The target is a bacterial DUF6883 domain-containing protein: MRLPHGDQAIVEMVKLQEYCLSPTHPRGRHKARVFAAVLGITADNAEILRDALLRAALAGDAILTSQDAFGQRYVIDFQMQGPRGTAIVRSAWIVRTGEHIPRLTSCYVR

The starting antibody Fv, numbered sequentially along each chain: VH: QITLKESGPTLVKPTQTLTLTCTVSGFSLTKDNVHWIRQPPGKALEWLGVINVDGITQYNAAFMSRLTITKDNSKNQVVLTMNNMDPVDTATYYCARSEDDDLIFDYWGQGTLVTVSS VL: DIQMTQSPSSLSASVGDRVTITCKASQDLFEKFAWYQQKPGKAPKLLIYDAEYRETGVPDRFSGSGYGTDFTFTISSLQPEDIATYFCQQAFTASATFGQGTKLEIK

This is the structural model for those sequences.
């Protein structure tokens, strides 16, 4: 299925630079190491990943994984090319309770 | 440094209401979630509920008729209220943090033992 | 509700032994799964997140694996300080669920 309102999806650069691509975040650093090694993506060129995530939110195949009092959660797997190579990226999204717009919560190289 | 500390009474009589306060430091209640988890002596952990960054709560169905979790972001406090206490509710009560996007408990308070007896 | 079935409930092993604890979920969690250590009189401590990654400061002898419904926690070489109760947790929904725990003792 398509991500609800995927054309309005939000990908915060802070989420990418300070978590998913951060070499110092306690849990994000493992994601960041793989992004750098496989795709050549770091916090310094995070916009490459942001643009790929926004395209995936618009056109990717979303799977509803859970819903609870906090909202509905979705996963989109998509292939992307970076400076160092090509990989499948898993992205996680939430539509928060009382909102309509999906927001990126996490992503990593699968 | 991130800390959480539970405070409140250690002895409660049956039928009384328990009120516990979790005081947090090193993070904002507008950015991270706080959970309440209890552990009866010698038994498993039991998740009670959570209050998220927006003040939305979710409770364990087994306890939801007796639980209320509230917070005051400016005071860095999260409050658990549990009505109609019974001796089976004797447990160590913990508050714990999860990041808004993660549902794991990376920081825990030291816990407070609450005994329910006449 | 997501149910977590942890096995075994107790385990006795010698220093240097390989220890394995398993947890089964009642539904697909993907990798959203965690393991905790709780020493007597202490709060639980996060050891493993996303099924396989060690939290900062966790020794290399601790590892996790699994995906979907079946998850495994391993201590490659048991040390005396590893006497504790170990809990699994589903991290898939806001309504957390823990396994029943495994009490680990040294022979």
């Amino acid at each position: 299925m398509r991500l609800p309102h995927g054309d309005q999806a939000i990908v915060e650069m802070v989420k990418l630079q300070e978590y998913c691509l951060s070499p110092t975040h306690p849990r994000g650093r493992h994601k960041a190491r793989v992004f750098a090694a496989v795709l050549g993506i770091t916090a310094d060129n995070a916009e490459i990943l942001r643009d790929a995530l926004l395209r995936a939110a618009l056109a990717g195949d979303a799977i509803l994984t859970s819903q609870d009092a906090f909202g509905q959660r979705y996963v989109i797997d998509f292939q992307m090319q970076g400076p160092r190579g090509t990989a499948i990226v898993r992205s996680a999204w939430i539509v928060r309770t009382g909102e309509h717009i999906p927001r990126l919560t996490s992503c990593y190289v699968r | 440094q991130i800390t959480l500390k539970e405070s409140g009474p250690t002895l409660v009589k049956p039928t009384q209401t328990l009120t516990l306060t979790c005081t947090v430091s090193g993070f904002s209640l507008t950015k991270d979630n706080v959970h309440w988890i209890r552990q009866p002596p010698g038994k498993a952990l039991e998740w009670l509920g959570v209050i998220n960054v927006d003040g939305i709560t979710q409770y364990n169905a087994a306890f939801m008729s007796r639980l209320t979790i509230t917070k005051d972001n400016s005071k860095n406090q999260v409050v658990l209220t549990m009505n109609n206490m019974d001796p089976v509710d004797t447990a160590t009560y913990y508050c714990a943090r999860s990041e808004d996007d993660d549902l794991i408990f990376d920081y825990w308070g030291q816990g407070t033992l609450v005994t329910v007896s006449s | 509700d997501i149910q977590m079935t942890q096995s075994p409930s107790s385990l006795s092993a010698s220093v240097g032994d390989r220890v394995t604890i398993t947890c089964k979920a009642s539904q697909d969690l993907f990798e959203k799964f965690a393991w905790y250590q709780q020493k007597p009189g202490k709060a639980p401590k996060l050891l493993i997140y996303d099924a396989e990654y060690r939290e900062t400061g966790v020794p290399d002898r601790f590892s996790g694996s699994g995906y979907g419904t079946d998850f495994t926690f391993t201590i490659s070489s048991l040390q005396p300080e590893d006497i504790a109760t170990y809990f699994c947790q589903q991290a898939f929904t806001a309504s957390a669920t823990f396994g029943q725990g495994t009490k680990l003792e040294i022979k």

All structures and binding effects here are computed predictions, not measurements.

Problem: Heavy-chain D54 has no steady target contact, and light-chain E55 forms a salt bridge with target R27. Is a mutant with heavy-chain D54R and light-chain E55D predicted to bind more tightly than the start?

Solution: Yes, far more tightly, and it becomes the template for further swaps. Heavy-chain R54 forms a salt bridge with target E99, hydrogen-bonds to the backbone of target T97 and lies against target R96 despite their like charges. Light-chain D55 only grazes target R27. The arginine's reach plausibly explains the gain, though neither swap is tested alone.

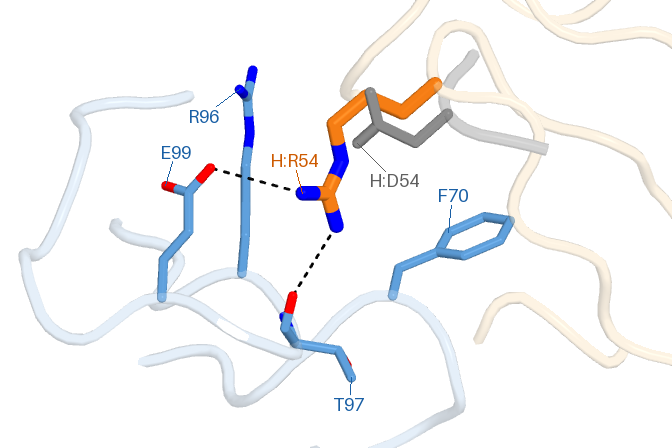
Heavy-chain D54R, with the old side chain in gray, the new one in orange and target R96, T97 and E99 in blue. These views use one predicted model apiece and draw its polar contacts as dashes; the text counts only contacts that most of the models share.

Problem: Heavy-chain D101 pairs with target K15 and rests on target T105, while heavy-chain I104 brushes target R27. Are D101L and I104N together harmful or helpful?

Solution: Very harmful in the prediction, so the template stays. Heavy-chain L101 touches target I94 and T105, and heavy-chain N104 finds no steady partner. A greasy side chain near the target's lysine may be costly, as may a polar one in place of the isoleucine.

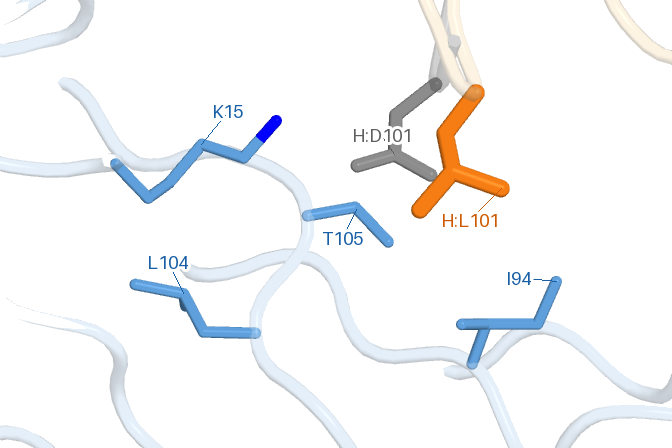
Heavy-chain D101L with target K15, I94 and T105.

Problem: Heavy-chain R54 engages target R96, T97 and E99. Light-chain A94 sits against target D68 and F70, with a hydrogen bond from its backbone to D68. What would you expect from heavy-chain R54E with light-chain A94Q?

Solution: Expect much weaker binding. The glutamate holds no steady contact, and the glutamine keeps only target F70. Target E99 may repel the new acid, and the glutamine may be too large to let its backbone approach target D68.

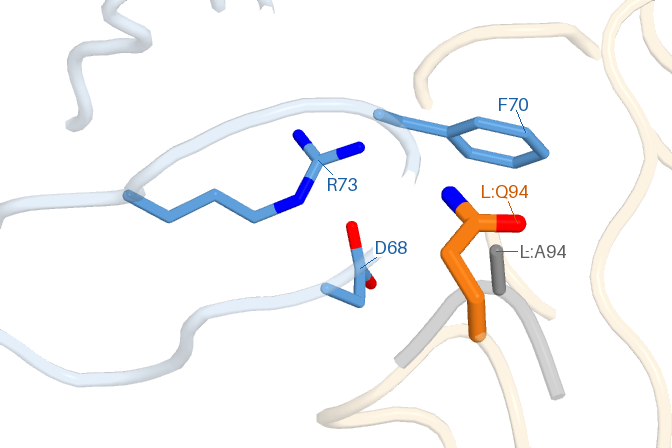
Light-chain A94Q with target D68, F70 and R73.

Problem: Heavy-chain N52 leans on target F70, and heavy-chain R54 reaches target R96, T97 and E99. What is the expected effect of N52M plus R54M?

Solution: The pair is expected to diminish binding sharply. Heavy-chain M52 touches target A69 and F70, but heavy-chain I56 loses both, and heavy-chain M54 has no steady partner. The mutant seems to trade one nonpolar contact for another while giving up the arginine's interactions.

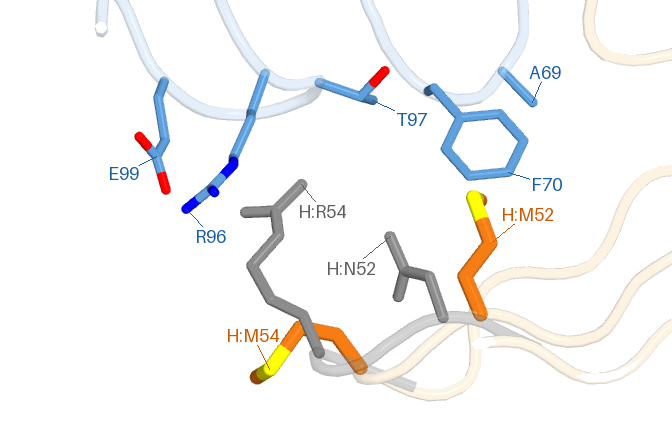
Heavy-chain N52M and R54M with target A69, F70, R96, T97 and E99.

Problem: Heavy-chain I104 grazes target R27, and light-chain F92 covers target T65 and S66. How would you characterise binding after heavy-chain I104P and light-chain F92T?

Solution: Predicted binding is impaired. The proline makes no steady contact, and light-chain T92 has a backbone hydrogen bond to target S66 in place of the ring's packing. Heavy-chain E99 also loses its hydrogen bond to target H25, perhaps because proline reshapes the CDR-H3 loop.

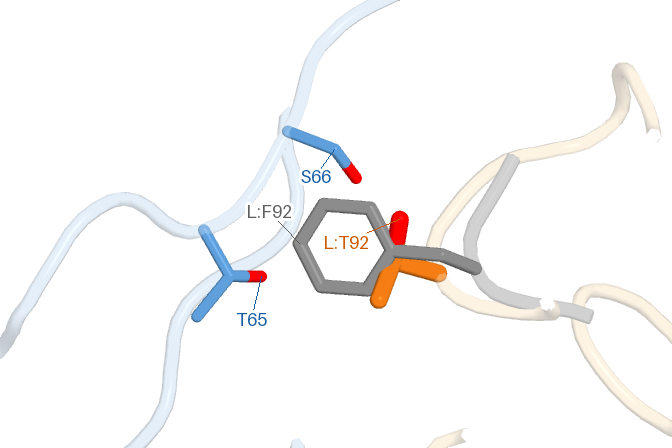
Light-chain F92T with target T65 and S66.

Problem: Heavy-chain R54 meets target R96, T97 and E99, while light-chain A94 meets target D68 and F70. Does binding drop with heavy-chain R54D and light-chain A94G?

Solution: Yes, computed binding drops steeply. The aspartate holds nothing steadily, and the glycine only skims target D68. Losing the arginine probably hurts, and glycine may add to the cost by removing a methyl group and loosening its loop.

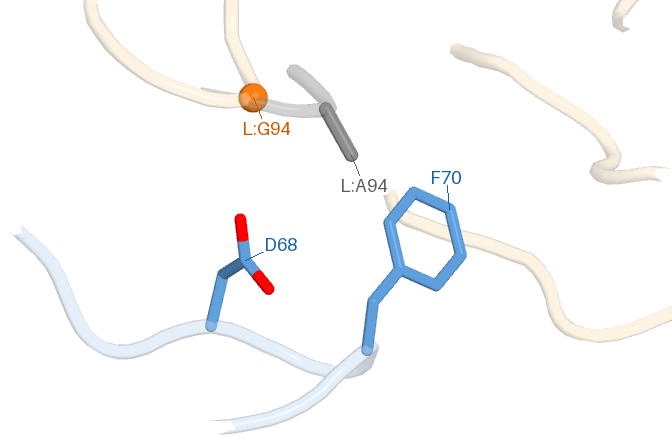
Light-chain A94G with target D68 and F70.

Problem: Heavy-chain D101 has a salt bridge to target K15 and touches target T105. Does the D101Q mutant bind more tightly than the template?

Solution: No, it is predicted to bind about as tightly, and the swap is not kept. The glutamine settles against target Y19 instead. The salt bridge therefore looks replaceable, at least when a polar side chain finds another contact.

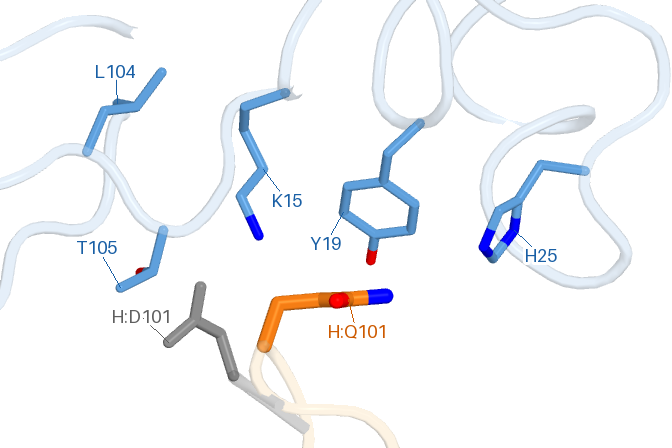
Heavy-chain D101Q with target K15, Y19 and T105.

Problem: Heavy-chain I104 makes only glancing contact with target R27. Is I104Y harmful or helpful?

Solution: Neither, as the modelled effect is roughly neutral and the template stays. Tyrosine also just brushes target R27, which suggests room for a larger residue but little for it to grip.

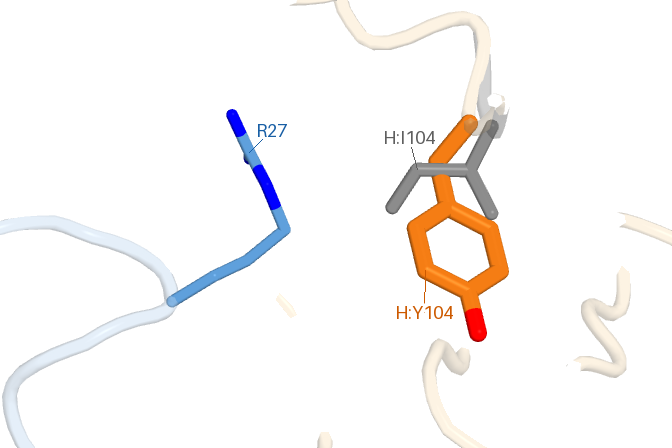
Heavy-chain I104Y with target R27.

Problem: Heavy-chain D101 contacts target K15 and T105, and light-chain F30 rests on target T65. What would you expect from heavy-chain D101N with light-chain F30D?

Solution: Expect weaker binding. The asparagine hydrogen-bonds to target K15 and touches target Y19, while the new aspartate forms a salt bridge with target R90. These favorable-looking contacts do not explain the decline, though light-chain Y49 does lose its hydrogen bond to the backbone of target R27.

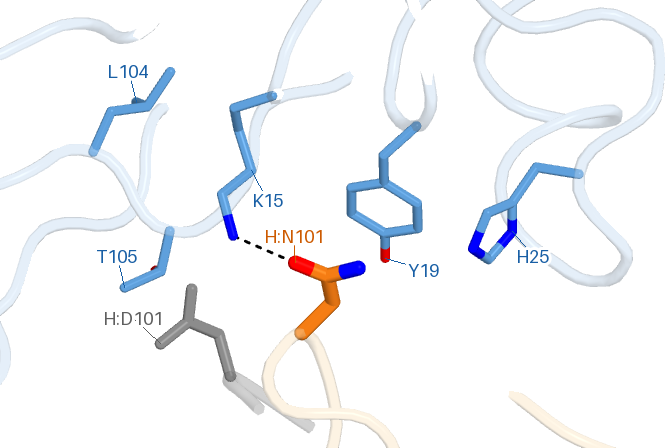
Heavy-chain D101N with target K15, Y19 and T105.

Problem: Heavy-chain R54 lies along target R96, T97 and E99, while heavy-chain L103 hardly reaches target F70 and R73. What is the expected effect of R54Y plus L103Y?

Solution: They are expected to diminish binding. Each tyrosine packs against and hydrogen-bonds to an arginine, heavy-chain Y54 with target R96 and heavy-chain Y103 with target R73. That apparently fails to offset the lost links to target T97 and E99, and between light-chain A94 and target D68.

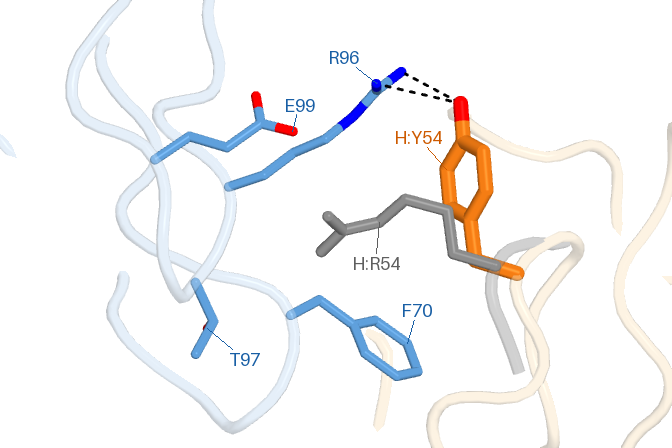
Heavy-chain R54Y with target R96, T97 and E99.

Problem: Heavy-chain V50 touches target F70, and heavy-chain I56 touches target A69 and F70. How would you characterise the mutant carrying V50A and I56P?

Solution: Its modelled binding is impaired. Both replacements make only faint contact with those partners. The likely cause is a looser hydrophobic fit around the target's phenyl ring, though proline may also strain the backbone.

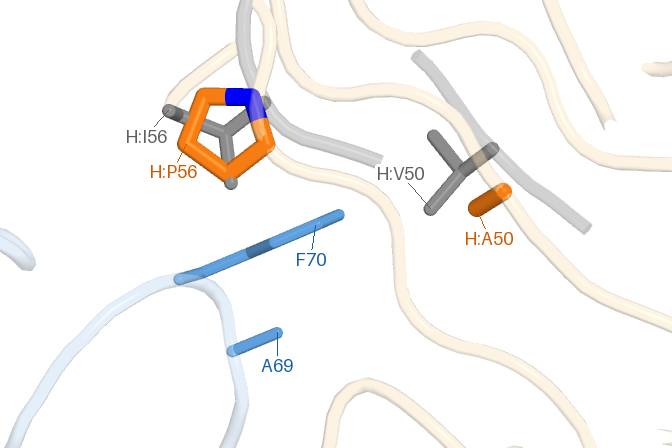
Heavy-chain V50A and I56P with target A69 and F70.

Problem: Heavy-chain D101 meets target K15 and T105, and light-chain E31 hydrogen-bonds to target Y108. Does binding drop with heavy-chain D101I and light-chain E31V?

Solution: Yes, it is predicted to drop a long way. The isoleucine lies against target K15 and Y19, and the valine scarcely reaches target Y108. Neither side chain can form a salt bridge or hydrogen bond, which probably matters beside these polar groups.

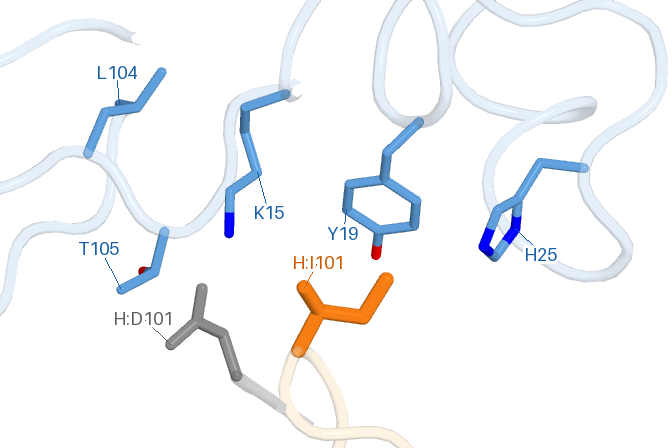
Heavy-chain D101I with target K15, Y19 and T105.

Problem: Light-chain F30 sits against target T65. Does the F30L mutant bind more tightly than the template?

Solution: Yes, it is predicted to bind more tightly, and it becomes the new template. The leucine only brushes target T65, V75 and R90, so the contacts offer no clear explanation. A smaller nonpolar side chain may simply fit more easily.

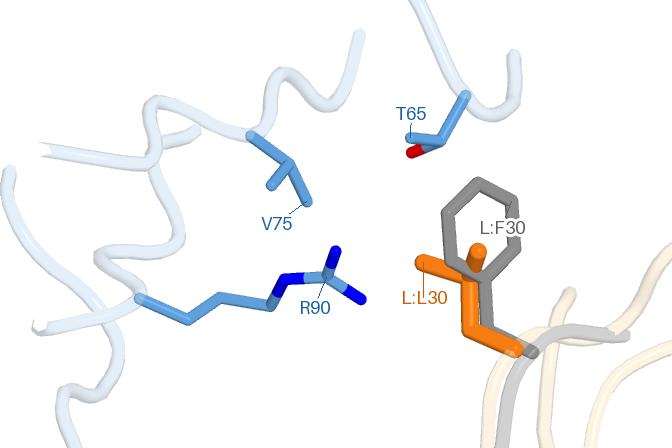
Light-chain F30L with target T65, V75 and R90.

Problem: In this template, heavy-chain R54 retains only its contact with target R96, while light-chain A94 still meets target D68 and F70. Are heavy-chain R54K and light-chain A94G harmful or helpful?

Solution: Very harmful, by prediction. The lysine forms a salt bridge with target E99, and the glycine keeps the backbone bond to target D68, but both lose their packing. Heavy-chain D101 also loses its bridge to target K15. Lysine may be a poor substitute for arginine's flat end, or the missing alanine methyl may be responsible.

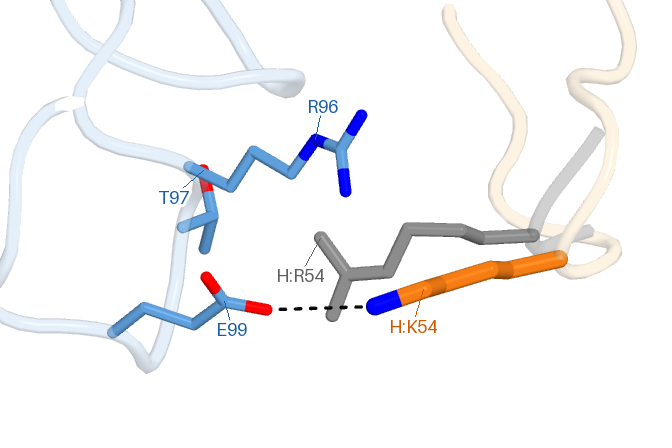
Heavy-chain R54K with target R96, T97 and E99.

Problem: Heavy-chain D100 now only grazes target R96. Light-chain F92 covers target T65 and S66, and its backbone hydrogen-bonds to S66. What would you expect from heavy-chain D100E with light-chain F92L?

Solution: Expect stronger binding, and both swaps join the template. The glutamate forms a salt bridge with target R96, plausibly thanks to its extra carbon. The leucine keeps both interactions with target S66, while light-chain L30 settles onto target T65. Either swap could supply the gain.

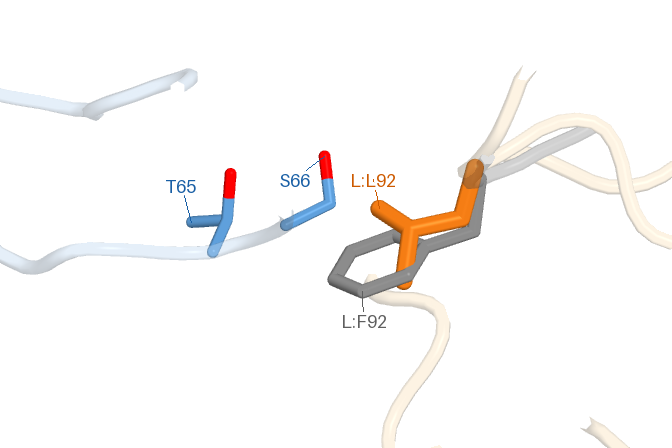
Light-chain F92L with target T65 and S66.

Problem: Heavy-chain Q58 touches target A69 and hydrogen-bonds to its backbone. What is the expected effect of Q58F?

Solution: It is expected to have little effect, and is not carried forward. The ring lies against target D68 and A69, while heavy-chain I56 slips off A69. The added packing may roughly repay the lost interactions.

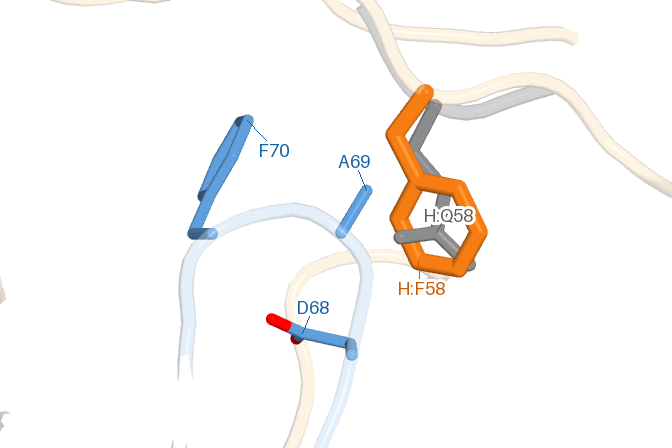
Heavy-chain Q58F with target D68, A69 and F70.

Problem: Heavy-chain D101 contacts target K15 and T105, and light-chain R54 skims target R29 and H30. Does binding drop with heavy-chain D101G and light-chain R54G?

Solution: Yes, computed binding drops sharply. Heavy-chain G101 loses the salt bridge and only grazes target T105, while light-chain G54 keeps the same faint contacts. Nothing replaces the aspartate's interactions, and either glycine could make its loop too flexible.

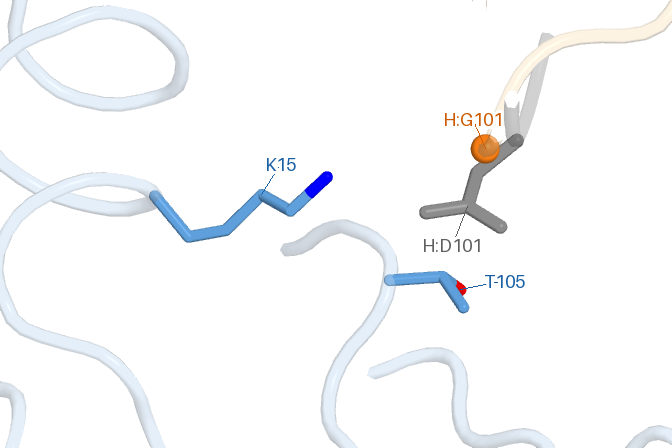
Heavy-chain D101G with target K15 and T105.

The best design overall carries heavy-chain D54R and D100E with light-chain F30L, E55D and F92L. It is predicted to bind far better than the start, through a confidently modelled interface.

Its sequence: VH: QITLKESGPTLVKPTQTLTLTCTVSGFSLTKDNVHWIRQPPGKALEWLGVINVRGITQYNAAFMSRLTITKDNSKNQVVLTMNNMDPVDTATYYCARSEEDDLIFDYWGQGTLVTVSS VL: DIQMTQSPSSLSASVGDRVTITCKASQDLLEKFAWYQQKPGKAPKLLIYDAEYRDTGVPDRFSGSGYGTDFTFTISSLQPEDIATYFCQQALTASATFGQGTKLEIK

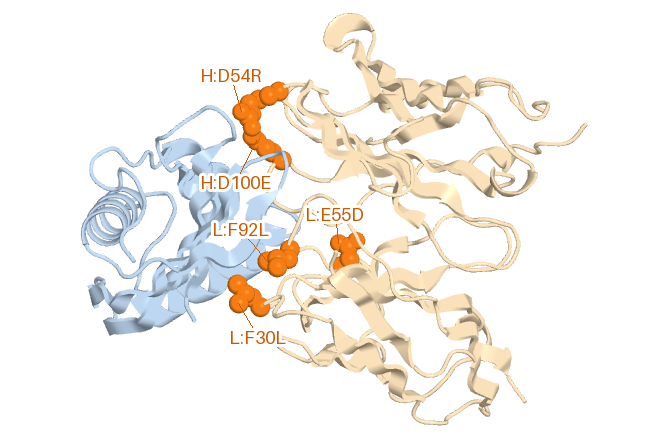
The final complex, with the target in pale blue, the binder in pale orange and the side chains that differ from the start as orange spheres.

So what does this target want? The predictions favor acidic side chains facing its many positive charges. Heavy-chain E99, D102 and D106 and light-chain D55 surround target R27, heavy-chain E100 pairs with target R96, and light-chain D50 pairs with target K31. Heavy-chain D101 meets target K15, although glutamine serves about as well. The notable exception is heavy-chain position 54, where arginine is favored: every mutant replacing it fares worse, though each also carries a second swap.

Around target F70, the predictions favor close packing from heavy-chain V50, N52 and I56 and light-chain A94, whose backbone also holds target D68. Near target T65 and S66, leucine is preferred to phenylalanine at light-chain position 30 and fits well at light-chain position 92. Light-chain E31, Y49 and Y67 supply hydrogen bonds to target Y108, H30 and R90, respectively.

On the evidence of paired swaps, the predictions argue against glycine or proline at the loop positions tried, smaller side chains around target F70, and nonpolar replacements for heavy-chain D101 or light-chain E31. They also caution against judging a mutant by a new salt bridge alone, since the packing and hydrogen bonds given up may be worth more.